# Questions at the Interface: A Nanobody Against a PqqD Family Protein

Target, a bacterial PqqD family protein: MEQYPLKSKDTAHRTLGEEAVVVNFQSSFFYHLNPVGTFIWEHCDGEHTVAQIAAALTAEYQVTTQEAAQDCRQFIGELVTEGLLNWRSPRES

Binder, the starting nanobody: QVQLVESGGGLVQSGDSLRLSCTASGRIFSSYNLGWYRQAPGKRRELVADINSGGGTNYADSVKGRFTISRDNTKDTVYLQMNSLKPEDTAVYYCNAGHTYAFDDYWGKGTQVTVSS

Modelled complex:
């Protein structure tokens, strides 16, 4: 089943340059994301699957497809666990 | 948001073994790179061992073959097994966690290891 990560309504975020700060207001959990983390975060818009985000990462940074897929899945999973992202059902339109 | 707490330090004799543990108060995800550093009085802090998010390990030449780093993500814990200890291993040992995708960088308060001759 394809999963579309989407920024949670309980999340505030701001991107300055290539770095984002993201905060869950319910838990106060936060990250100050580095450029690669910010790239992944910016693609978590409900319009990209994890696989599509990994492919975009591979195109932008010189990392292997396997590393990108594993790392994206792990990191996005962290963000969901901490309430910064939600999983959405695949879009039908 | 993560606080690291080291344990297992103490006073031992040359040739002895010790196992250090470092437990996180928050979650340590697989995306964290974990490490042990040490600092002796009057010296700069130096890397002892690290273990990256993929499980790859790296050791300082001075401890290679004697020390082993490992991680247990289910317990939010990183370990340092120290065998064949020498007086020059005497230092405060610090645990570190650094995120691959964030500027998160956490340090423990340290645990003293003293090795007498």
């Amino acid at each position: 089943m394809e999963q579309y990560p989407l920024k949670s309504k309980d999340t505030a975020h701001r991107t300055l340059g290539e770095e984002a700060v993201v905060v869950n207001f319910q838990s106060s959990f936060f990250y100050h994301l580095n450029p690669v983390g910010t790239f992944i975060w910016e693609h978590c818009d409900g319009e990209h699957t994890v696989a599509q985000i990994a492919a975009a990462l591979t195109a932008e940074y010189q990392v292997t497809t396997q590393e990108a897929a594993q790392d994206c899945r792990q990191f996005i999973g962290e963000l969901v666990t901490e309430g910064l992202l939600n999983w959405r059902s695949p879009r039908e339109s | 948001q993560v606080q690291l707490v080291e344990s297992g330090g103490g006073l031992v004799q040359s040739g002895d073994s010790l196992r250090l543990s470092c437990t996180a108060s928050g979650r340590i995800f697989s995306s964290y790179n974990l490490g042990w550093y040490r600092q002796a009085p009057g010296k700069r802090r130096e890397l002892v061992a690290d273990i990256n998010s993929g499980g790859g390990t790296n050791y300082a030449d001075s401890v290679k073959g004697r020390f082993t780093i490992s991680r247990d993500n289910t317990k939010d814990t990183v370990y340092l097994q120290m065998n064949s200890l020498k007086p020059e291993d005497t230092a405060v040992y610090y645990c570190n966690a650094g995120h691959t995708y964030a500027f998160d960088d956490y340090w423990g308060k340290g645990t003293q290891v003293t090795v007498s001759s």

Residues are numbered sequentially along each chain shown, not by an antibody scheme. The structures and the outcomes are all computed, and every statement about binding here is a prediction, not a measurement.

The target offers two helical stretches, one around Val36 to Ile40 and one from Glu67 to Glu82, beside strand residues such as Glu19 and Phe29 to Leu33. Asn34 sits in a loop between strand and helix. The surface mixes greasy patches with many acidic side chains.

The nanobody meets it with two loops. In CDR1, Arg27 forms a salt bridge with target Glu82, Phe29 packs against Glu78 and Glu82, and Ser30 and Ser31 hydrogen-bond to Gln74 and Glu78. In CDR3, Tyr101 reaches Val36, Gly37, Ile40, Asp71 and Phe75, while Phe103 lies along Glu19 and His32 to Asn34. Each trial below changes the baseline, meaning the best design so far.

## Trial 1: Phe29 to Lys, Ser30 to His, His99 to Thr

What happens when two CDR1 residues and one CDR3 residue change together, with a positive charge replacing an aromatic ring at 29?

Result: Predicted affinity falls sharply, and the baseline stays. Before, Phe29 packs on target Glu78 and Glu82, Ser30 hydrogen-bonds to Gln74, and His99 touches Tyr31 and Phe75 and hydrogen-bonds to Glu78. The model finds no reliable placement for the variant, so its contacts cannot explain the drop or assign blame.

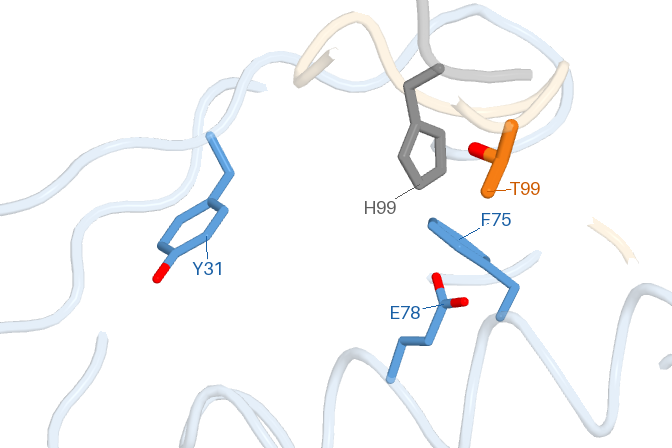
Binder His99 to Thr, with target Tyr31, Phe75 and Glu78; the old side chain is gray, the new one orange and the target's residues blue. In every panel, a dashed line is a polar contact in that particular model; the text follows the consensus of the predictions, so the two can differ.

## Trial 2: Arg27 to Val, Ser30 to Arg, Tyr101 to Phe

Can a positive charge move from position 27 to 30 in CDR1 while Tyr101 in CDR3 loses only its hydroxyl?

Result: The variant is predicted to bind worse, so the baseline is kept. Arg27 gives up its salt bridge with target Glu82, and Val27 finds no steady partner. Arg30 gains packing on Gln74, and Phe101 keeps Tyr101's packing but not its hydrogen bond to Asp71. Lost polar contacts may contribute, though the trial cannot separate them.

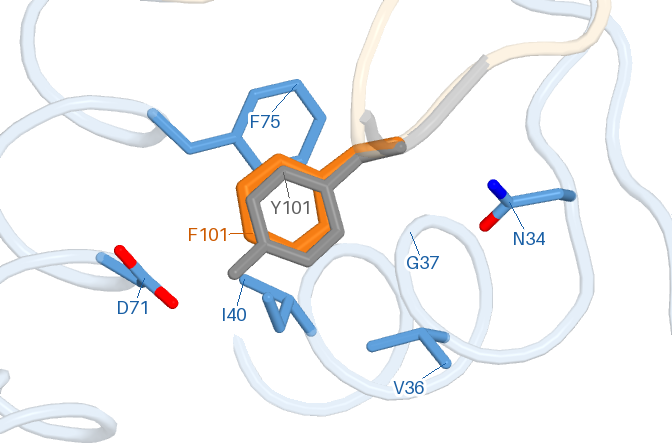
Binder Tyr101 to Phe, with target Asn34, Val36, Gly37, Ile40, Asp71 and Phe75.

## Trial 3: Ile28 to Pro, Ser31 to Leu, Ala102 to Met

What do two larger greasy side chains do, one in CDR1 and one in CDR3, alongside a proline at 28?

Result: The modelled interface improves, and all three substitutions enter the baseline. Pro28 now packs on target Phe29. Leu31 trades Ser31's hydrogen bond to Glu78 for packing on Glu78 and Glu82, and Met102 adds Phe75 to Ala102's contacts with Tyr31 and Leu33. Extra nonpolar contact is a likely reason, but the three are not tested apart.

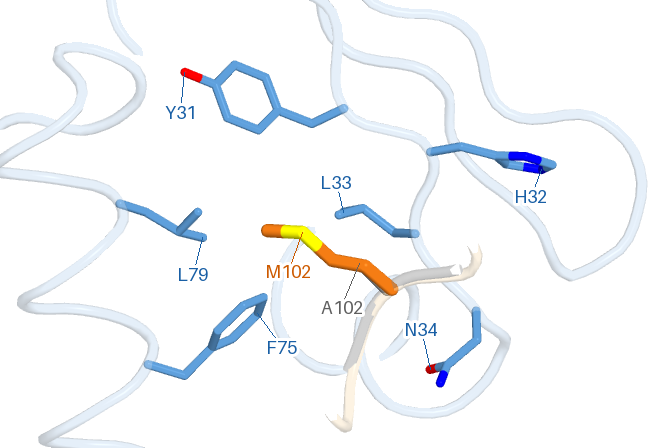
Binder Ala102 to Met, with target Tyr31, His32, Leu33, Asn34, Phe75 and Leu79.

## Trial 4: His99 to Arg, Thr100 to Tyr, Tyr101 to Asn

Could three neighbours at the centre of CDR3 be exchanged at once?

Result: Predicted binding is much weaker, and the baseline is unchanged. The old trio has His99 against target Phe75 and Glu78, Thr100's backbone bonded to Asn34, and Tyr101 packed among Val36, Gly37, Ile40, Asp71 and Phe75. No trustworthy position emerges for the new trio. Small, polar Asn101 could hardly fill Tyr101's place, but that is only one possible cause.

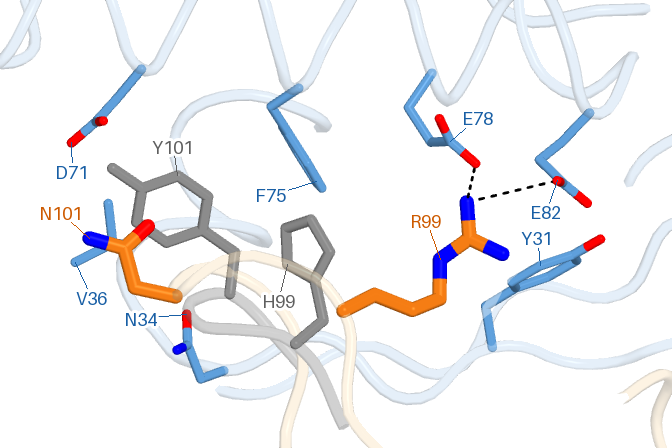
Binder Tyr101 to Asn and His99 to Arg, with target Tyr31, Asn34, Val36, Asp71, Phe75, Glu78 and Glu82.

## Trial 5: Ser30 to Leu, Thr100 to Lys, Phe103 to Tyr

What if CDR1 gains a greasy residue while CDR3 gains a positive charge and a hydroxyl?

Result: Predicted affinity rises, and the three substitutions are carried forward. Leu30 packs on target Gln74, where Ser30 had no steady contact. Lys100 keeps the backbone bond to Asn34 and adds salt bridges with Glu67 and Asp71. Tyr103 adds a hydrogen bond to Glu19 while keeping most of Phe103's packing. Opposite charges meeting at Lys100 plausibly help, though credit remains shared.

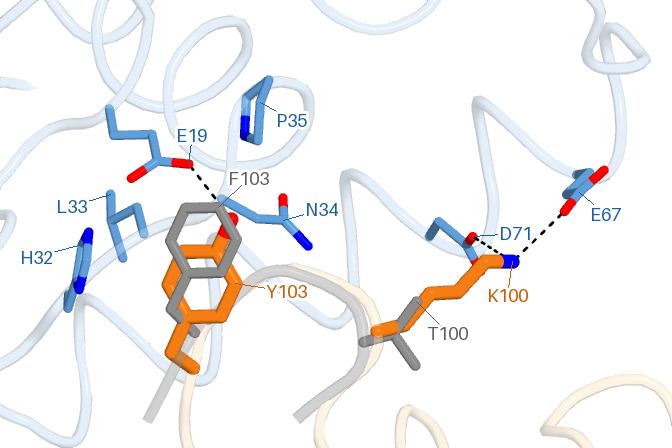
Binder Phe103 to Tyr and Thr100 to Lys, with target Glu19, His32, Leu33, Asn34, Pro35, Glu67 and Asp71.

## Trial 6: Leu31 to Val, Tyr101 to Phe, Tyr103 to Asn

How much side chain can be trimmed from CDR1 and CDR3?

Result: The modelled interface deteriorates, leaving the baseline in place. In the baseline Leu31 packs on target Asp71, Gln74 and Phe75; Val31 touches Glu78 and Glu82 instead. Phe101 again loses only the hydrogen bond to Asp71. Asn103 still bonds to Glu19 and His32 but no longer packs on Glu19 or Leu33. Reduced nonpolar contact may matter, with no single change to blame.

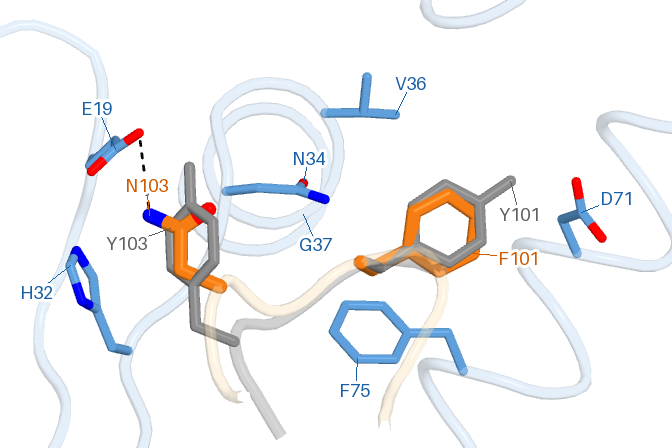
Binder Tyr101 to Phe and Tyr103 to Asn, with target Glu19, His32, Asn34, Val36, Gly37, Asp71 and Phe75.

## Trial 7: Leu31 to Ile

Is one greasy residue as good as another of the same size at this CDR1 position?

Result: Predicted affinity is far lower, and Leu31 stays. Ile31 still packs on target Gln74 and Phe75 but loses Asp71, while Arg27 gains a salt bridge with Glu78. Greasiness alone is evidently not enough in the model. Side-chain shape may matter, but these contacts do not account for so large a drop.

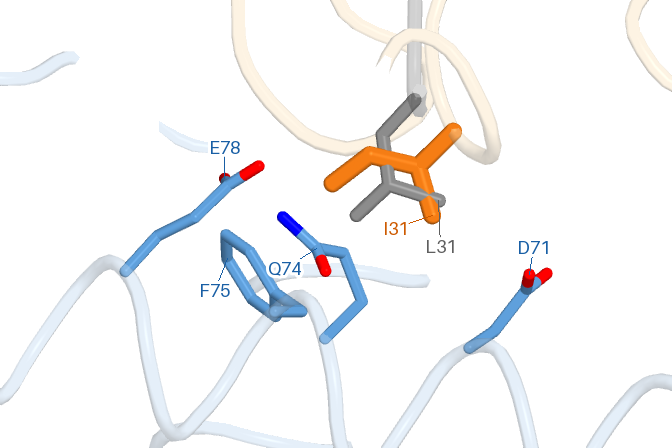
Binder Leu31 to Ile, with target Asp71, Gln74, Phe75 and Glu78.

## Trial 8: Leu31 to Pro, Tyr101 to Leu, Met102 to Ala

Would a proline in CDR1 and smaller side chains in CDR3 be tolerated together?

Result: The variant is predicted to bind much worse, and the baseline holds. Pro31 touches only target Glu78. Leu101 keeps Val36 and Phe75 but loses Gly37, Ile40 and Asp71, and Ala102 still meets Leu33. Less packing at 31 and 101 is a reasonable suspect, but the substitutions arrive together.

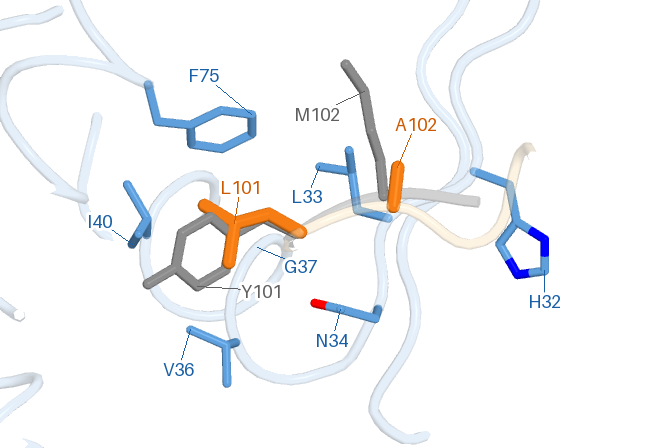
Binder Tyr101 to Leu and Met102 to Ala, with target His32, Leu33, Asn34, Val36, Gly37, Ile40 and Phe75.

## Trial 9: Arg27 to Gly, Lys100 to Met, Tyr101 to Ala

Can the interface spare two positive charges and a large ring?

Result: Predicted binding is far weaker; nothing is carried forward. Arg27's salt bridge with target Glu82 goes, as do Lys100's with Glu67 and Asp71, although Met100 packs on Asp71. Ala101 retains the backbone bond to Asn34 but packs only on Phe75. Lost charge pairing and lost bulk both fit the result, in unknown proportion.

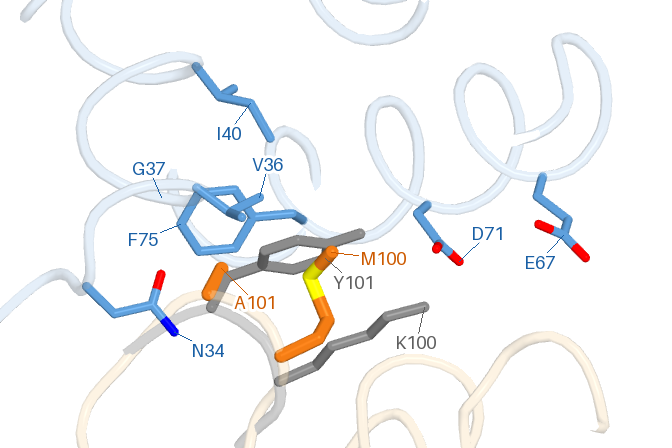
Binder Tyr101 to Ala and Lys100 to Met, with target Asn34, Val36, Gly37, Ile40, Glu67, Asp71 and Phe75.

## Trial 10: Leu31 to Asn

Does a polar side chain suit CDR1 position 31, next to so many polar target residues?

Result: Predicted affinity falls, and Leu31 remains in the baseline. Asn31 gains a hydrogen bond to target Glu78, and Arg27 adds a salt bridge with that same residue. Missing is Leu31's packing on Asp71, Gln74 and Phe75. With only one substitution, the likely inference is that the new polar contacts do not repay the lost nonpolar ones.

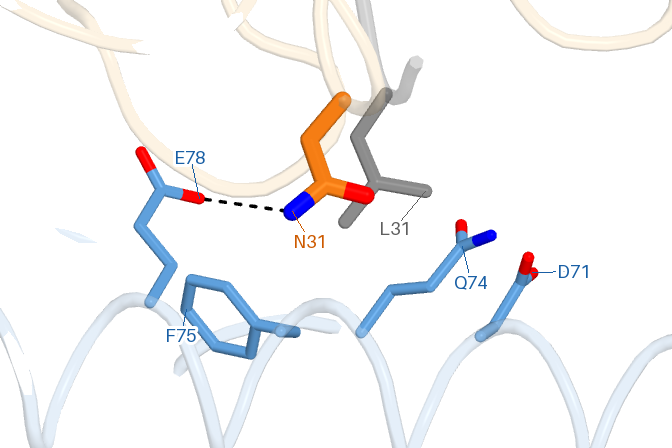
Binder Leu31 to Asn, with target Asp71, Gln74, Phe75 and Glu78.

## Trial 11: Arg27 to Pro, His99 to Phe, Tyr101 to Arg

What if the charge leaves CDR1 and reappears at the centre of CDR3?

Result: The modelled interface deteriorates badly, so the baseline stands. It had relied on Arg27 pairing with target Glu82, His99 meeting Phe75 and Glu78, and Tyr101 packing across Val36 to Phe75. The variant's position is too uncertain to read, and the cause cannot be pinned to one residue.

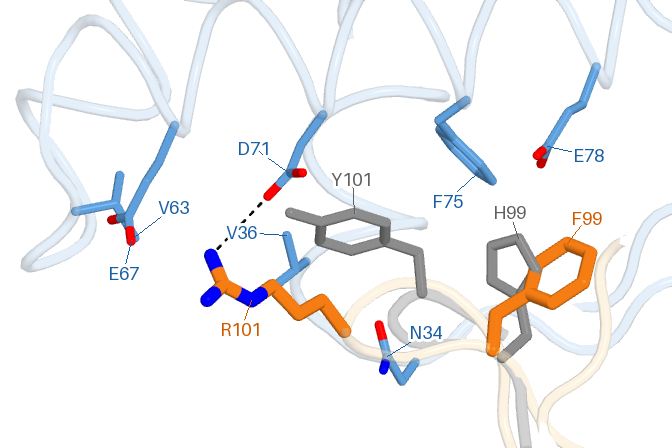
Binder Tyr101 to Arg and His99 to Phe, with target Asn34, Val36, Val63, Glu67, Asp71, Phe75 and Glu78.

## Trial 12: Leu31 to Tyr, Lys100 to Arg, Tyr101 to Pro

Does keeping the charge at 100 make up for a new ring at 31 and a proline at 101?

Result: It does not: predicted affinity is much lower, and the baseline is retained. Leu31's packing, Lys100's salt bridges with target Glu67 and Asp71, and Tyr101's broad contacts have no dependable replacement in the model. Proline cannot offer the backbone hydrogen a normal residue has, one possible problem among three changes.

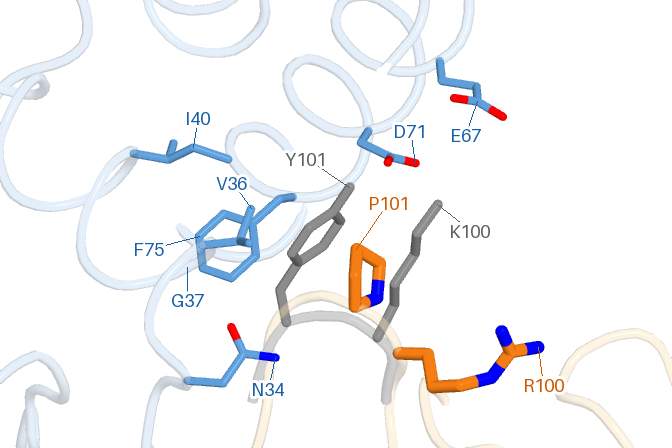
Binder Tyr101 to Pro and Lys100 to Arg, with target Asn34, Val36, Gly37, Ile40, Glu67, Asp71 and Phe75.

## Trial 13: Leu30 to Lys, Leu31 to Tyr, Tyr101 to His

Can a charge and a ring replace CDR1's two leucines while a smaller ring sits at 101?

Result: Predicted binding is weaker, and the baseline persists. Lys30 has no steady partner, where Leu30 packed on target Gln74. Tyr31 shifts to Glu78, Thr81 and Glu82. His101 keeps the hydrogen bond to Asp71 but loses Ile40. Salt bridges from Arg27 to Glu82 and Lys100 to Glu67 also vanish, which may add to the cost.

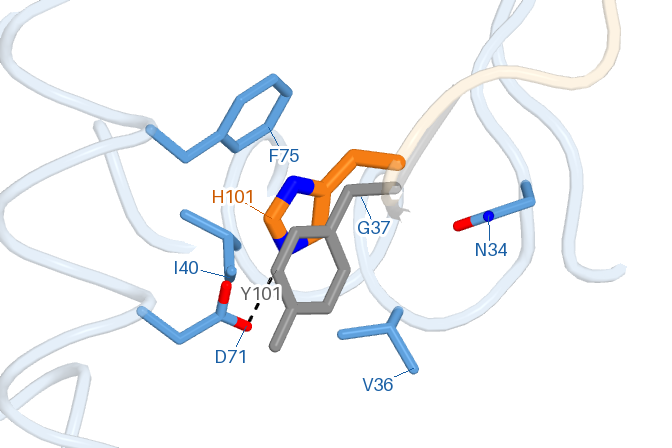
Binder Tyr101 to His, with target Asn34, Val36, Gly37, Ile40, Asp71 and Phe75.

## Trial 14: Tyr32 to Leu

Can a CDR1 residue with no steady target contact still matter?

Result: Predicted affinity is higher, and Leu32 joins the baseline. Neither Tyr32 nor Leu32 steadily touches the target. Around it, Arg27 switches its salt bridge from target Glu82 to Glu78, and Pro28 and His99 gain packing on Glu78. The effect is presumably indirect, but the contacts do not show how it arises.

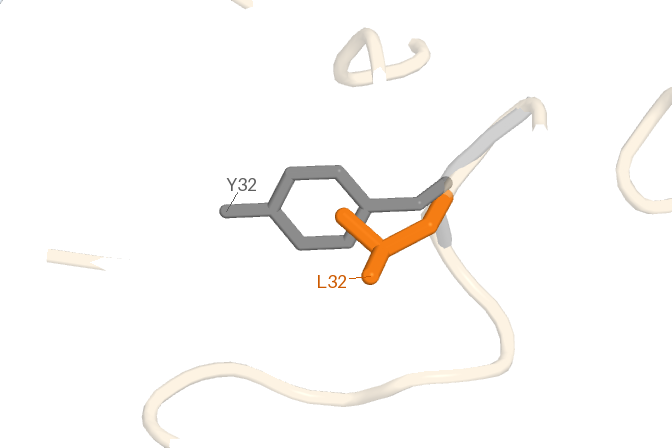
Binder Tyr32 to Leu, with no target residue close enough to be drawn.

## Trial 15: Tyr101 to Val

Is a small greasy residue enough at the centre of CDR3?

Result: The variant is predicted to bind far worse, and Tyr101 stays. Tyr101 packs on target Val36, Gly37, Ile40, Asp71 and Phe75 and hydrogen-bonds to Asp71. The model gives Val101 no settled position. Valine is probably too short to fill the same space.

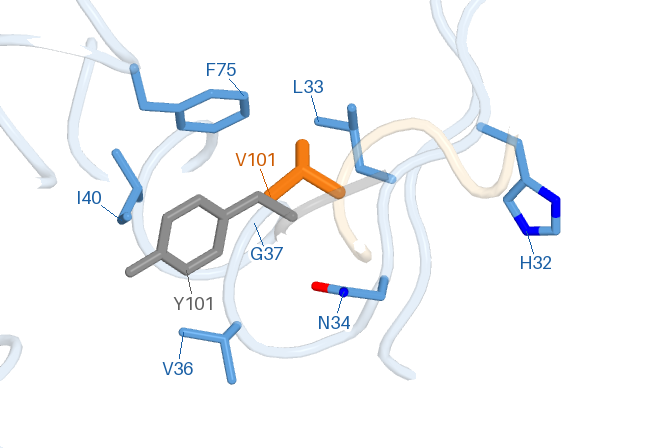
Binder Tyr101 to Val, laid onto the earlier design's pose, with target His32, Leu33, Asn34, Val36, Gly37, Ile40 and Phe75.

## Trial 16: Arg27 to Glu, Tyr101 to Phe, Tyr103 to Asp

What do two new negative charges do at this surface?

Result: Predicted affinity falls, and the baseline is untouched. Glu27 replaces a salt bridge with target Glu78 by a like charge nearby, and Asp103 sits close to Glu19 in the same unfavourable way. Phe101 keeps its packing without the bond to Asp71. Charge repulsion is the likeliest reason, though not an isolated one.

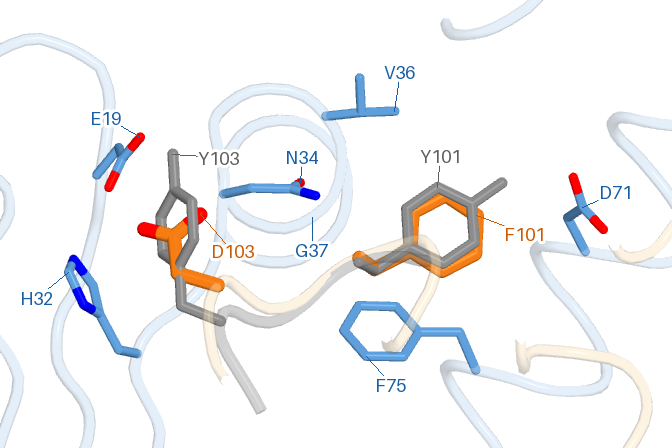
Binder Tyr101 to Phe and Tyr103 to Asp, with target Glu19, His32, Asn34, Val36, Gly37, Asp71 and Phe75.

## Trial 17: Asn52 to Thr, Gly98 to Glu, Tyr101 to Leu

Do changes at two non-contacting positions, in CDR2 and CDR3, alter the picture when Leu replaces Tyr101?

Result: Predicted affinity is essentially unchanged, and the baseline is kept. Residues 52 and 98 lack steady target contacts before and after. Leu101 holds target Val36, Gly37 and Phe75 but loses Ile40 and both contacts with Asp71. Leucine's remaining greasy contact may be sufficient, unless the substitutions offset one another.

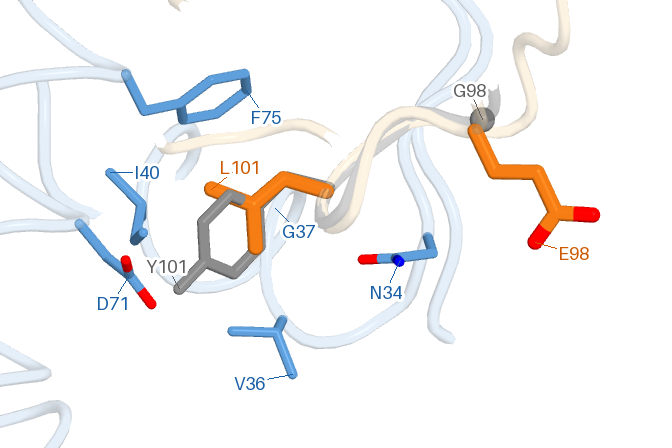
Binder Tyr101 to Leu and Gly98 to Glu, with target Asn34, Val36, Gly37, Ile40, Asp71 and Phe75.

## Trial 18: Tyr101 to Arg

With acidic Asp71 nearby, does arginine alone work at 101?

Result: Predicted binding is far weaker, and Tyr101 remains. No reliable position appears for Arg101, so its contacts are unknown. A charged side chain probably suits the greasy surroundings of target Val36, Ile40 and Phe75 poorly, despite the nearby acid.

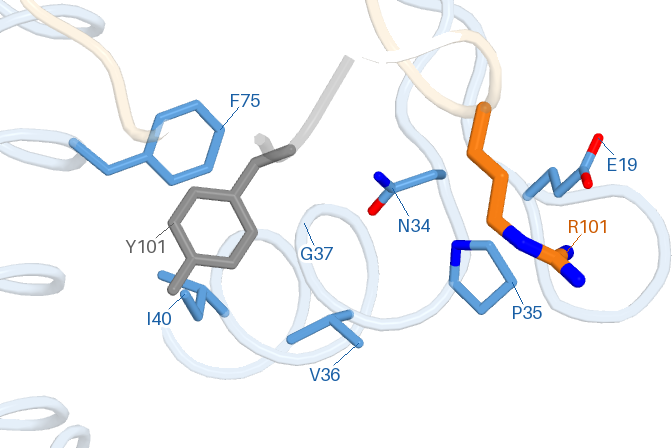
Binder Tyr101 to Arg, laid onto the earlier design's pose, with target Glu19, Asn34, Pro35, Val36, Gly37, Ile40 and Phe75.

## Trial 19: Tyr101 to Leu

What does leucine do at 101 with nothing else changed?

Result: The modelled interface neither improves nor deteriorates appreciably, so the baseline stays. Leu101 again keeps the backbone bond to target Asn34 and packing on Val36, Gly37 and Phe75, without Ile40 or Asp71. The hydrogen bond to Asp71 therefore seems dispensable when leucine fills the site.

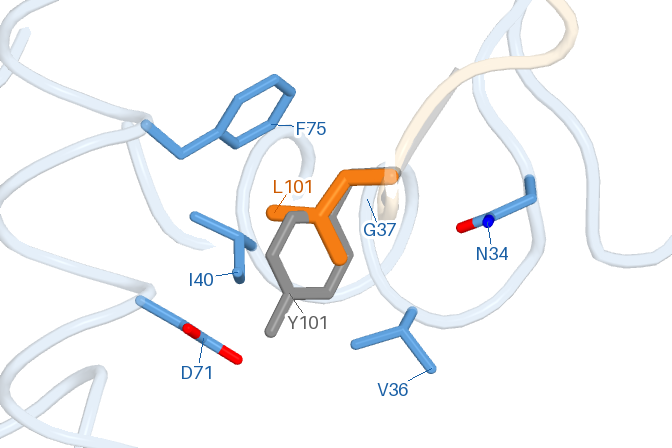
Binder Tyr101 to Leu, with target Asn34, Val36, Gly37, Ile40, Asp71 and Phe75.

## The final design

The overall best is the baseline set by Tyr32 to Leu, and its predicted affinity is far higher than the starting design's.

Final nanobody: QVQLVESGGGLVQSGDSLRLSCTASGRPFLLLNLGWYRQAPGKRRELVADINSGGGTNYADSVKGRFTISRDNTKDTVYLQMNSLKPEDTAVYYCNAGHKYMYDDYWGKGTQVTVSS

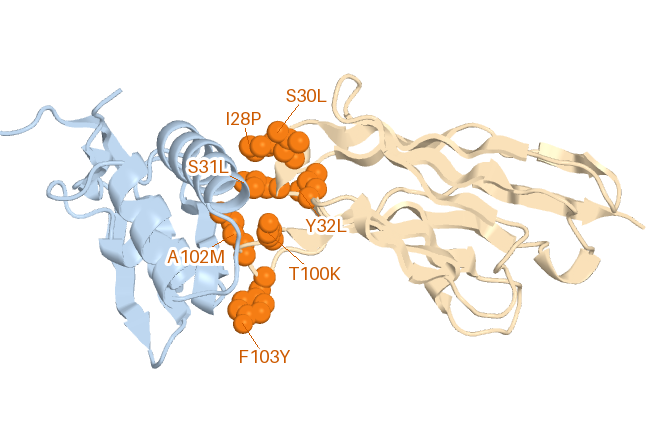
The whole final complex, with the target pale blue, the binder pale orange, and the side chains that differ from the start as orange spheres.

## What this target wants from a binder

The predictions favor a greasy CDR3 centre. Position 101 needs a side chain that fills the space by target Val36, Gly37 and Phe75: Tyr and Leu score alike there, while Val and Arg alone are each far worse. Position 31 favors Leu specifically, since Ile and Asn each lose ground on their own.

Positive charge appears to suit the acidic surface. Arg27 can pair with Glu82 or Glu78, and Lys100 with Glu67 and Asp71; every trial that removes either charge is predicted to bind worse, but always with other changes. Negative charge near Glu19 or Glu78 is best avoided, with the same caution.

Tyr103, Met102, Leu30 and Pro28 all arrive in improved combinations, so their separate worth is unproven. His99 is replaced only in trials that fail badly in company, which makes keeping it prudent. Leu32 is a clear predicted gain without direct contact, a reminder that residues behind the interface also deserve a trial.